# Side-chain replacements in a minibinder against a ginger pectinesterase inhibitor-like protein

The target was a pectinesterase inhibitor-like protein from Zingiber officinale, or possibly one domain of it.

Target sequence: MTRYTAHPLLLLLLLLSAAPDHSSAAVSDSLKDACAKFVYPDFCLKALGDDPRSATADFHGLALISLDLSVASANAISSGYAQQRREPSLDAAAKNSLDGCLLLYQNNFPLLDYARKFLEGGQPGVGRELLDQAMWAPVKCDGGIKDGDKANVADLILLARRFMELLDPQ

Starting minibinder, 83 residues: DEIKEFKKKIKSIANEILKAKEDGDSDDEYEEVEELIEELEEEYADKPHLKPLIDLLKKNYESVRSGSLSVEAMKVYIDTLDQ

Nothing here was measured: the structures and the effects on binding were all computational predictions.

## The binder's helices 3 and 4

The first design carried V76A in binder helix 4, where the valine lay against target Y114, F118 and L130. Its predicted affinity for the target increased. The alanine kept Y114 and L130, while binder A73 reached target L130 and binder D79 reached Y114. Target Q133 gained packing from binder N60 but lost a hydrogen bond to A73's backbone. The smaller side chain probably let the helix settle closer. This became the best design so far.

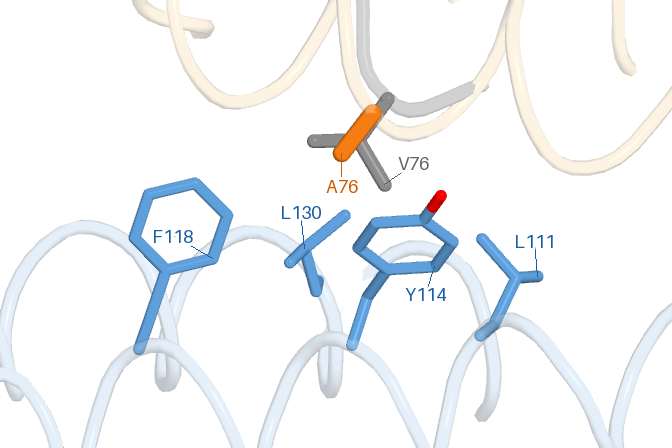
Binder V76A, with the old side chain in gray, the new one in orange, and target L111, Y114, F118 and L130 in blue. Each close-up shows one of several predicted models, with close polar atoms joined by dashes; the text follows the consensus of the predictions, so the two can differ.

P48N and Q83E came next, replacing a helix 3 proline that touched target N96 and the terminal glutamine that rested on target P110. As modeled, the pair appeared to impair binding. N48 still met N96, but E83 only grazed P110 and Y114. Losing proline's rigidity or adding charge beside a nonpolar surface could have been responsible.

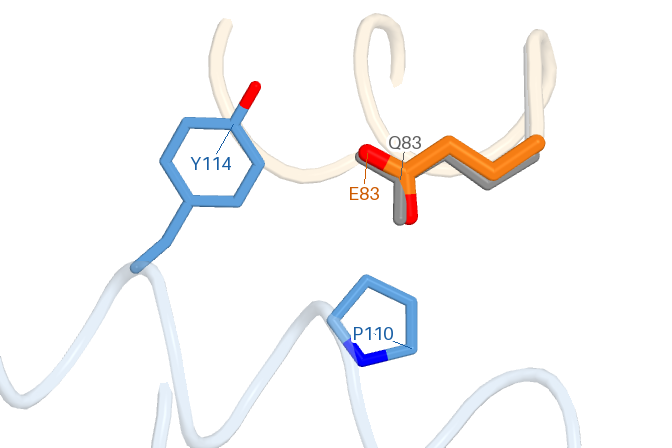
Binder Q83E beside target P110 and Y114.

L50F enlarged a helix 3 leucine that just brushed target L103. The variant's predicted grip neither tightened nor loosened. The phenylalanine did sit more fully against L103, but the added contact brought no evident benefit, and the leucine stayed.

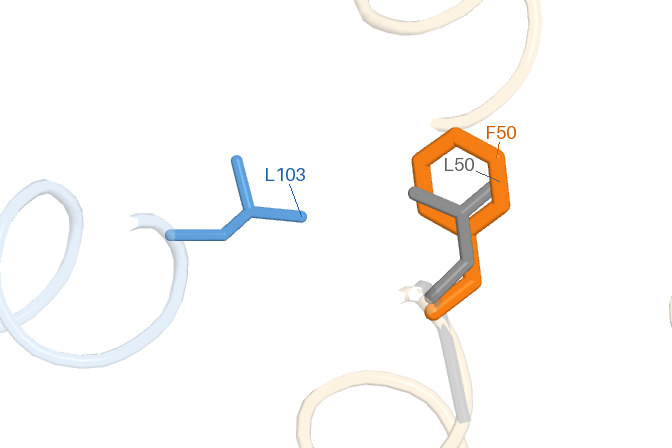
Binder L50F beside target L103.

K59Q removed the charge from a helix 3 lysine lying along target W136. Computed affinity was maintained, and the replacement was not kept. Glutamine also rested on W136, suggesting that the contact relied on the side chain's carbon stem more than its charged tip.

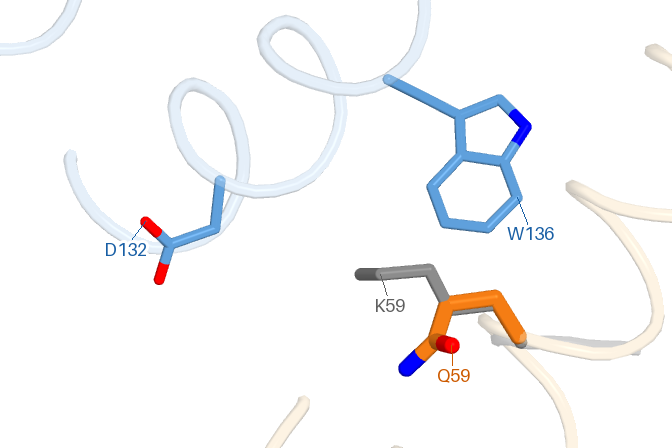
Binder K59Q near target D132 and W136.

## Around target E129, P110 and Y114

D55E and A73E together changed a helix 3 aspartate touching target W136 and a helix 4 alanine tucked against target E129 and L130. In the model, they appeared to impair binding severely. E55 formed a salt bridge with target K140, but E73 put its negative charge beside E129. The binder shifted, losing contacts with target N96, Q133 and W136. Repulsion and crowding at position 73 were plausible causes, though this design alone could not separate the replacements.

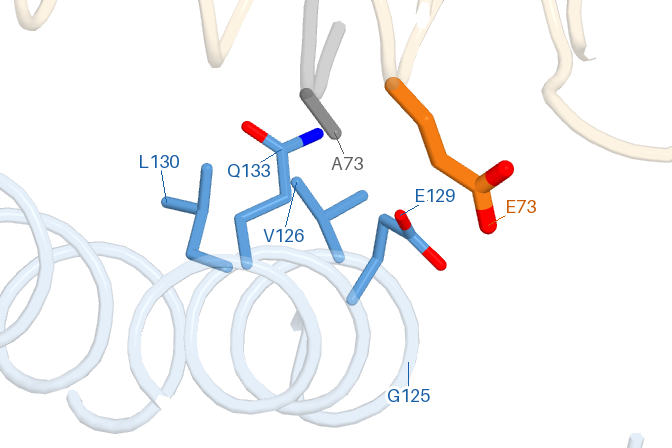
Binder A73E among target V126, E129, L130 and Q133.

Q83N shortened the binder's last residue, which lay on target P110. The predicted grip stayed about the same, and the glutamine was retained. Asparagine scarcely reached P110, so that contact probably contributed little.

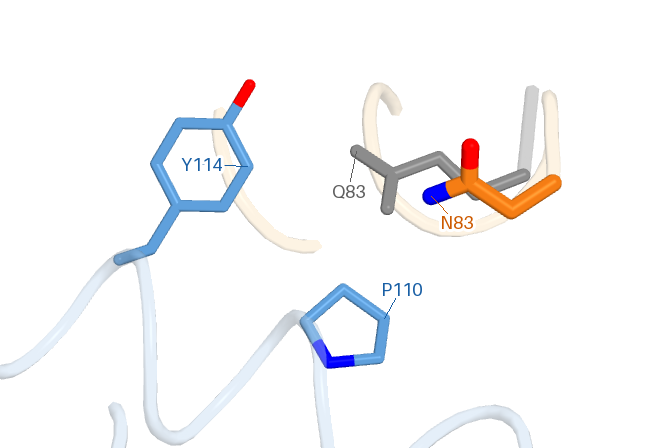
Binder Q83N near target P110 and Y114.

I3A and A73I altered a helix 1 isoleucine on target L103 and the alanine facing target E129 and L130. Predicted affinity decreased sharply. A3 nearly lost L103. I73 added target V126, but binder S70 lost its hydrogen bonds to E129, and binder N60 its packing on Q133. The branched side chain may have wedged the surfaces apart, although the trimming at position 3 could also have mattered.

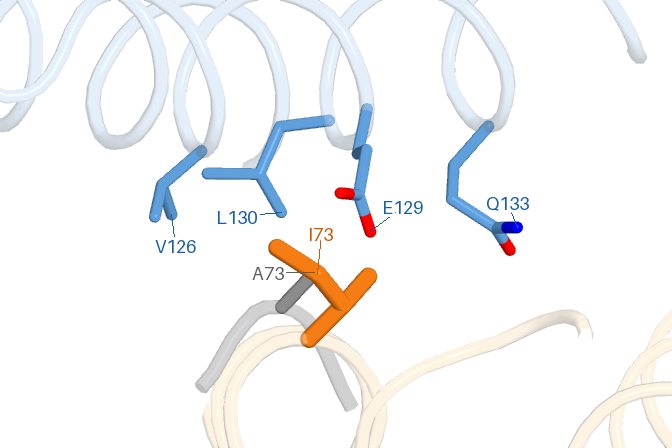
Binder A73I among target V126, E129, L130 and Q133.

S70N replaced the loop serine that hydrogen-bonded to target E129 through both backbone and side chain. The modeled replacement appeared to weaken binding greatly. N70 found no lasting partner, and other contacts went too: binder I3 with target L103, A73 with E129, and T80 with N107. Serine's short hydroxyl seemed to anchor the loop in a geometry that the longer amide could not reproduce.

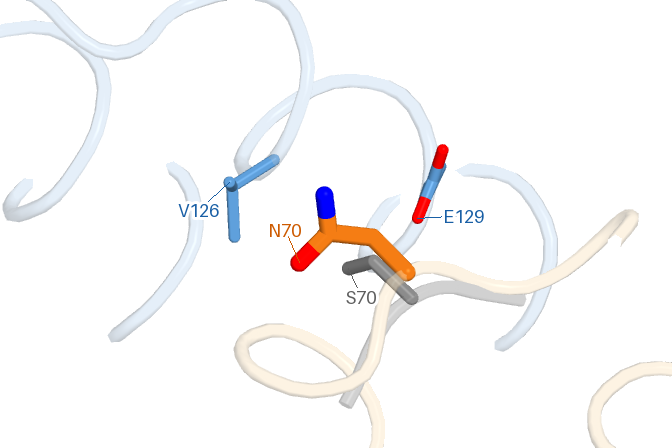
Binder S70N near target V126 and E129.

A45K changed a loop alanine with no stable target contact, and its companion D79A changed a helix 4 aspartate resting on target Y114. The computed grip loosened. K45 likewise stayed clear of the target and A79 still touched Y114, so the contacts did not explain the decline.

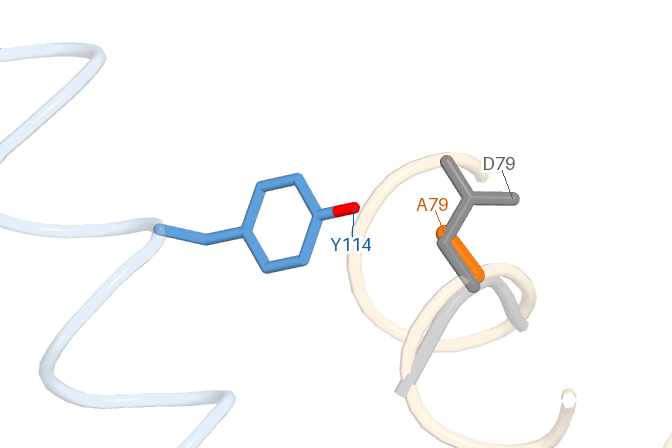
Binder D79A beside target Y114.

## Around target Q133 and W136

N60E and E72Y replaced a helix 3 asparagine hydrogen-bonded to target Q133 and a helix 4 glutamate lying on target V126. Expected affinity fell steeply. Both new residues kept those contacts, but the backbone hydrogen bond from binder P52 to target W136 disappeared. Partly burying a charge at 60 or fitting a ring at 72 might have been costly, but neither was tested alone.

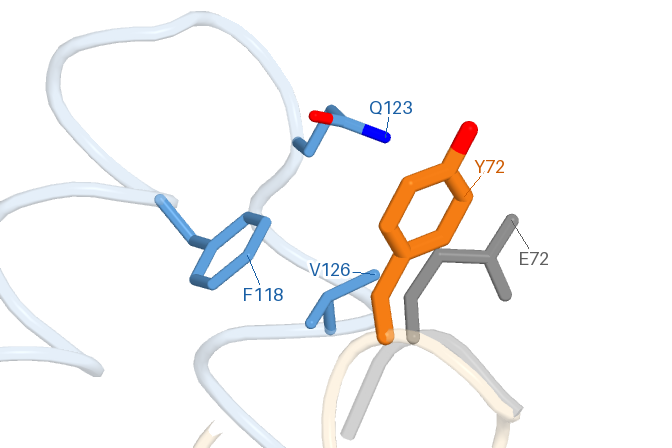
Binder E72Y near target F118, Q123 and V126.

D55E then appeared by itself, lengthening the aspartate next to target W136. In the model it left binding unaffected, and it was not carried forward. E55 touched W136 much as aspartate had. This pointed to A73E as the main trouble in their earlier pairing.

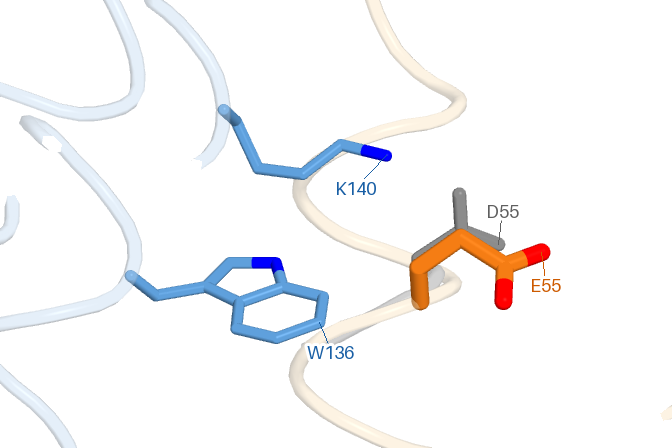
Binder D55E near target W136 and K140.

L69I swapped a loop leucine that leaned on target Q133 for its isomer. The predicted grip loosened considerably. Isoleucine met target E129 instead, and binder P52 again lost its backbone bond to W136. Branching nearer the backbone may have repositioned the loop, even though hydrophobicity hardly changed.

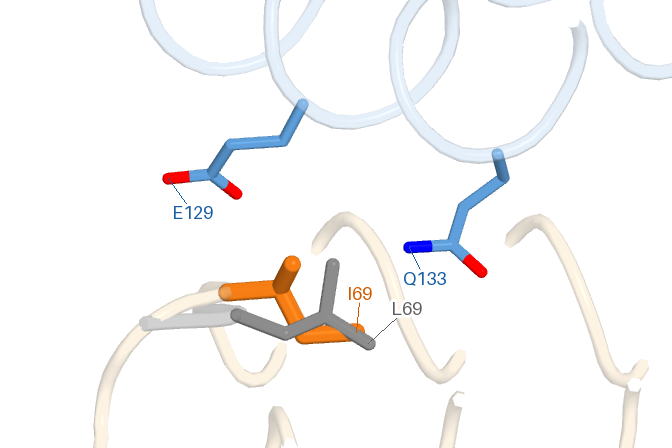
Binder L69I beside target E129 and Q133.

## The start of binder helix 3

H49V, at a histidine touching target N96 and D99, was combined with K59Q, at the lysine on target W136. Predicted affinity decreased. Q59 kept W136 and V49 kept D99, but neither V49 nor binder P48 held on to N96. Since K59Q alone had been neutral, losing histidine's reach was the likelier cause.

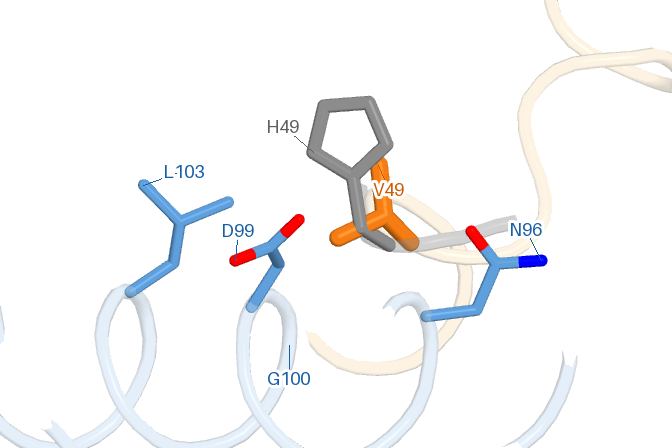
Binder H49V among target N96, D99, G100 and L103.

P52L replaced the proline that sat on target L104 and bonded through its backbone to target W136. Once modeled, it appeared to enhance binding. Leucine gave up that bond but spread across target G100, C101, L104 and K140, probably filling a hollow that proline could not. P52L joined V76A in the best design so far.

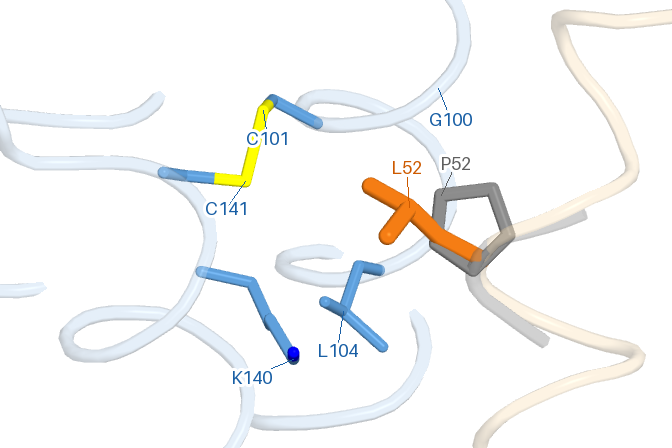
Binder P52L among target G100, C101, L104, K140 and C141.

P48G removed the proline ring resting on target N96. The computed grip was neither tighter nor looser, and the proline stayed. Glycine hardly reached N96, which suggested that this position's contact was dispensable.

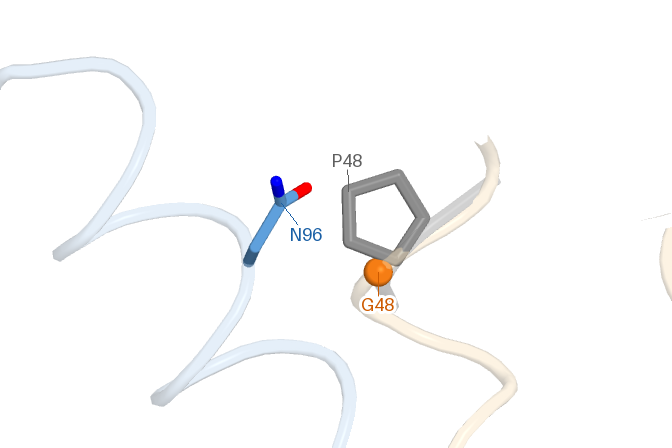
Binder P48G beside target N96.

## Around target N107, W136 and L130

L53F changed a helix 3 leucine on target L103 and L104. It came with T80A, at a helix 4 threonine that hydrogen-bonded to target N107 and touched P110, L111 and Y114. Predicted affinity increased. F53 covered L103 and N107, while A80 kept P110 and Y114. Binder L52 recovered the backbone bond to W136 but left G100 and C101, and binder E72 left target F118. Enlarging one residue while shrinking the other may have improved the fit, though neither could be credited separately. Both entered the best design so far.

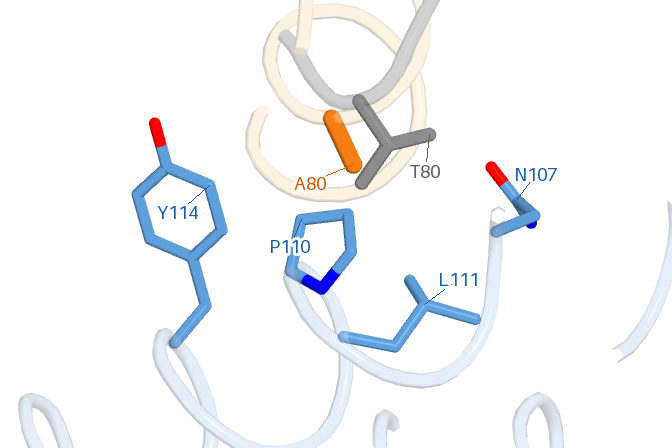
Binder T80A among target N107, P110, L111 and Y114.

D55E returned on this background, where the aspartate still touched target W136. Modeled binding again appeared unaffected, so the aspartate remained. E55 only skimmed W136 and K140, consistent with a peripheral position that accepted either acid.

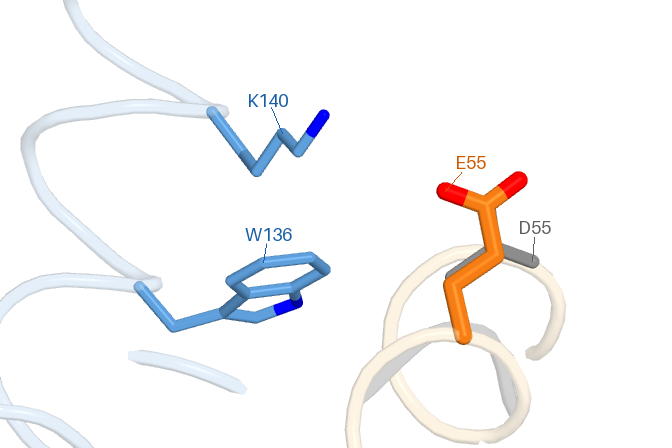
Binder D55E alongside target W136 and K140.

S68K and Y77I replaced a loop serine in glancing contact with target E129 and a helix 4 tyrosine lying on target Q133. The predicted grip tightened. K68 still only brushed E129, whereas I77 met both L130 and Q133. Binder L56 took up contact with Q133 as binder L69 left it, and binder A73 left L130. Isoleucine may have fitted the hydrophobic surface better, or lysine may have attracted E129 from a distance. Both were kept.

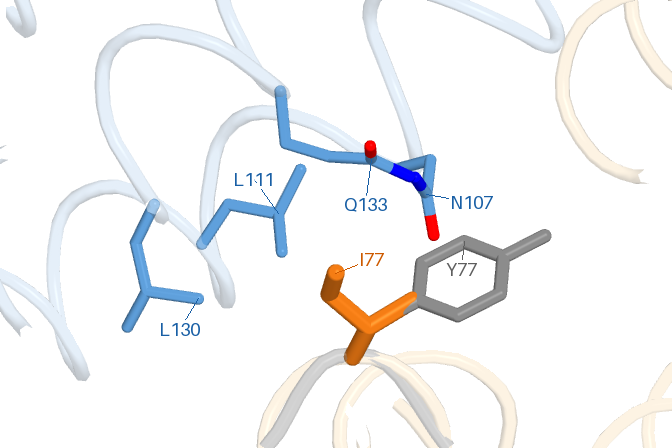
Binder Y77I among target N107, L111, L130 and Q133.

## The interface as a whole

The best design overall carried P52L, L53F, S68K, V76A, Y77I and T80A, and was predicted to bind far better than the starting one.

Final sequence: DEIKEFKKKIKSIANEILKAKEDGDSDDEYEEVEELIEELEEEYADKPHLKLFIDLLKKNYESVRSGKLSVEAMKAIIDALDQ

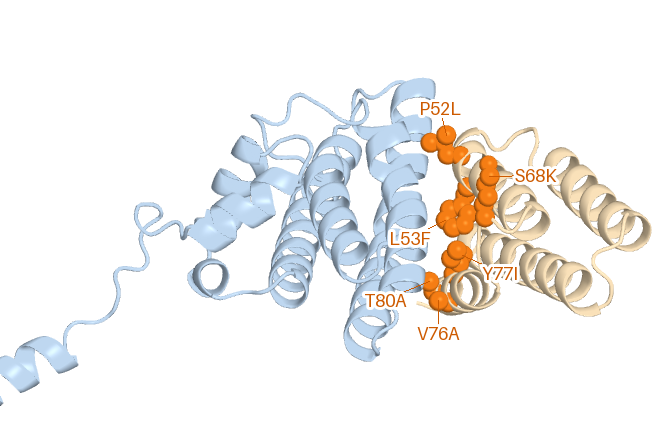
The final complex, with the target pale blue, the binder pale orange, and side chains that differ from the start as orange spheres.

The predictions favored nonpolar side chains sized to each patch of the target. On binder helix 3, that meant leucine at 52 against target L104 and K140. On helix 4, it meant a small alanine at 76 against target Y114 and L130. Phenylalanine at 53 and alanine at 80 were favored as a pair, as were lysine at 68 and isoleucine at 77.

They also favored keeping binder S70 hydrogen-bonded to target E129, with leucine beside it at 69, and probably histidine at 49 over target N96 and D99. Paired replacements suggested keeping alanine at 73 and, less directly, N60 and E72. Binder positions 48, 50, 55, 59 and 83 tolerated the single replacements tried. The main things to avoid were bulk or negative charge at 73 and disturbances to loop residues 69 and 70, where even conservative replacements carried a large predicted cost.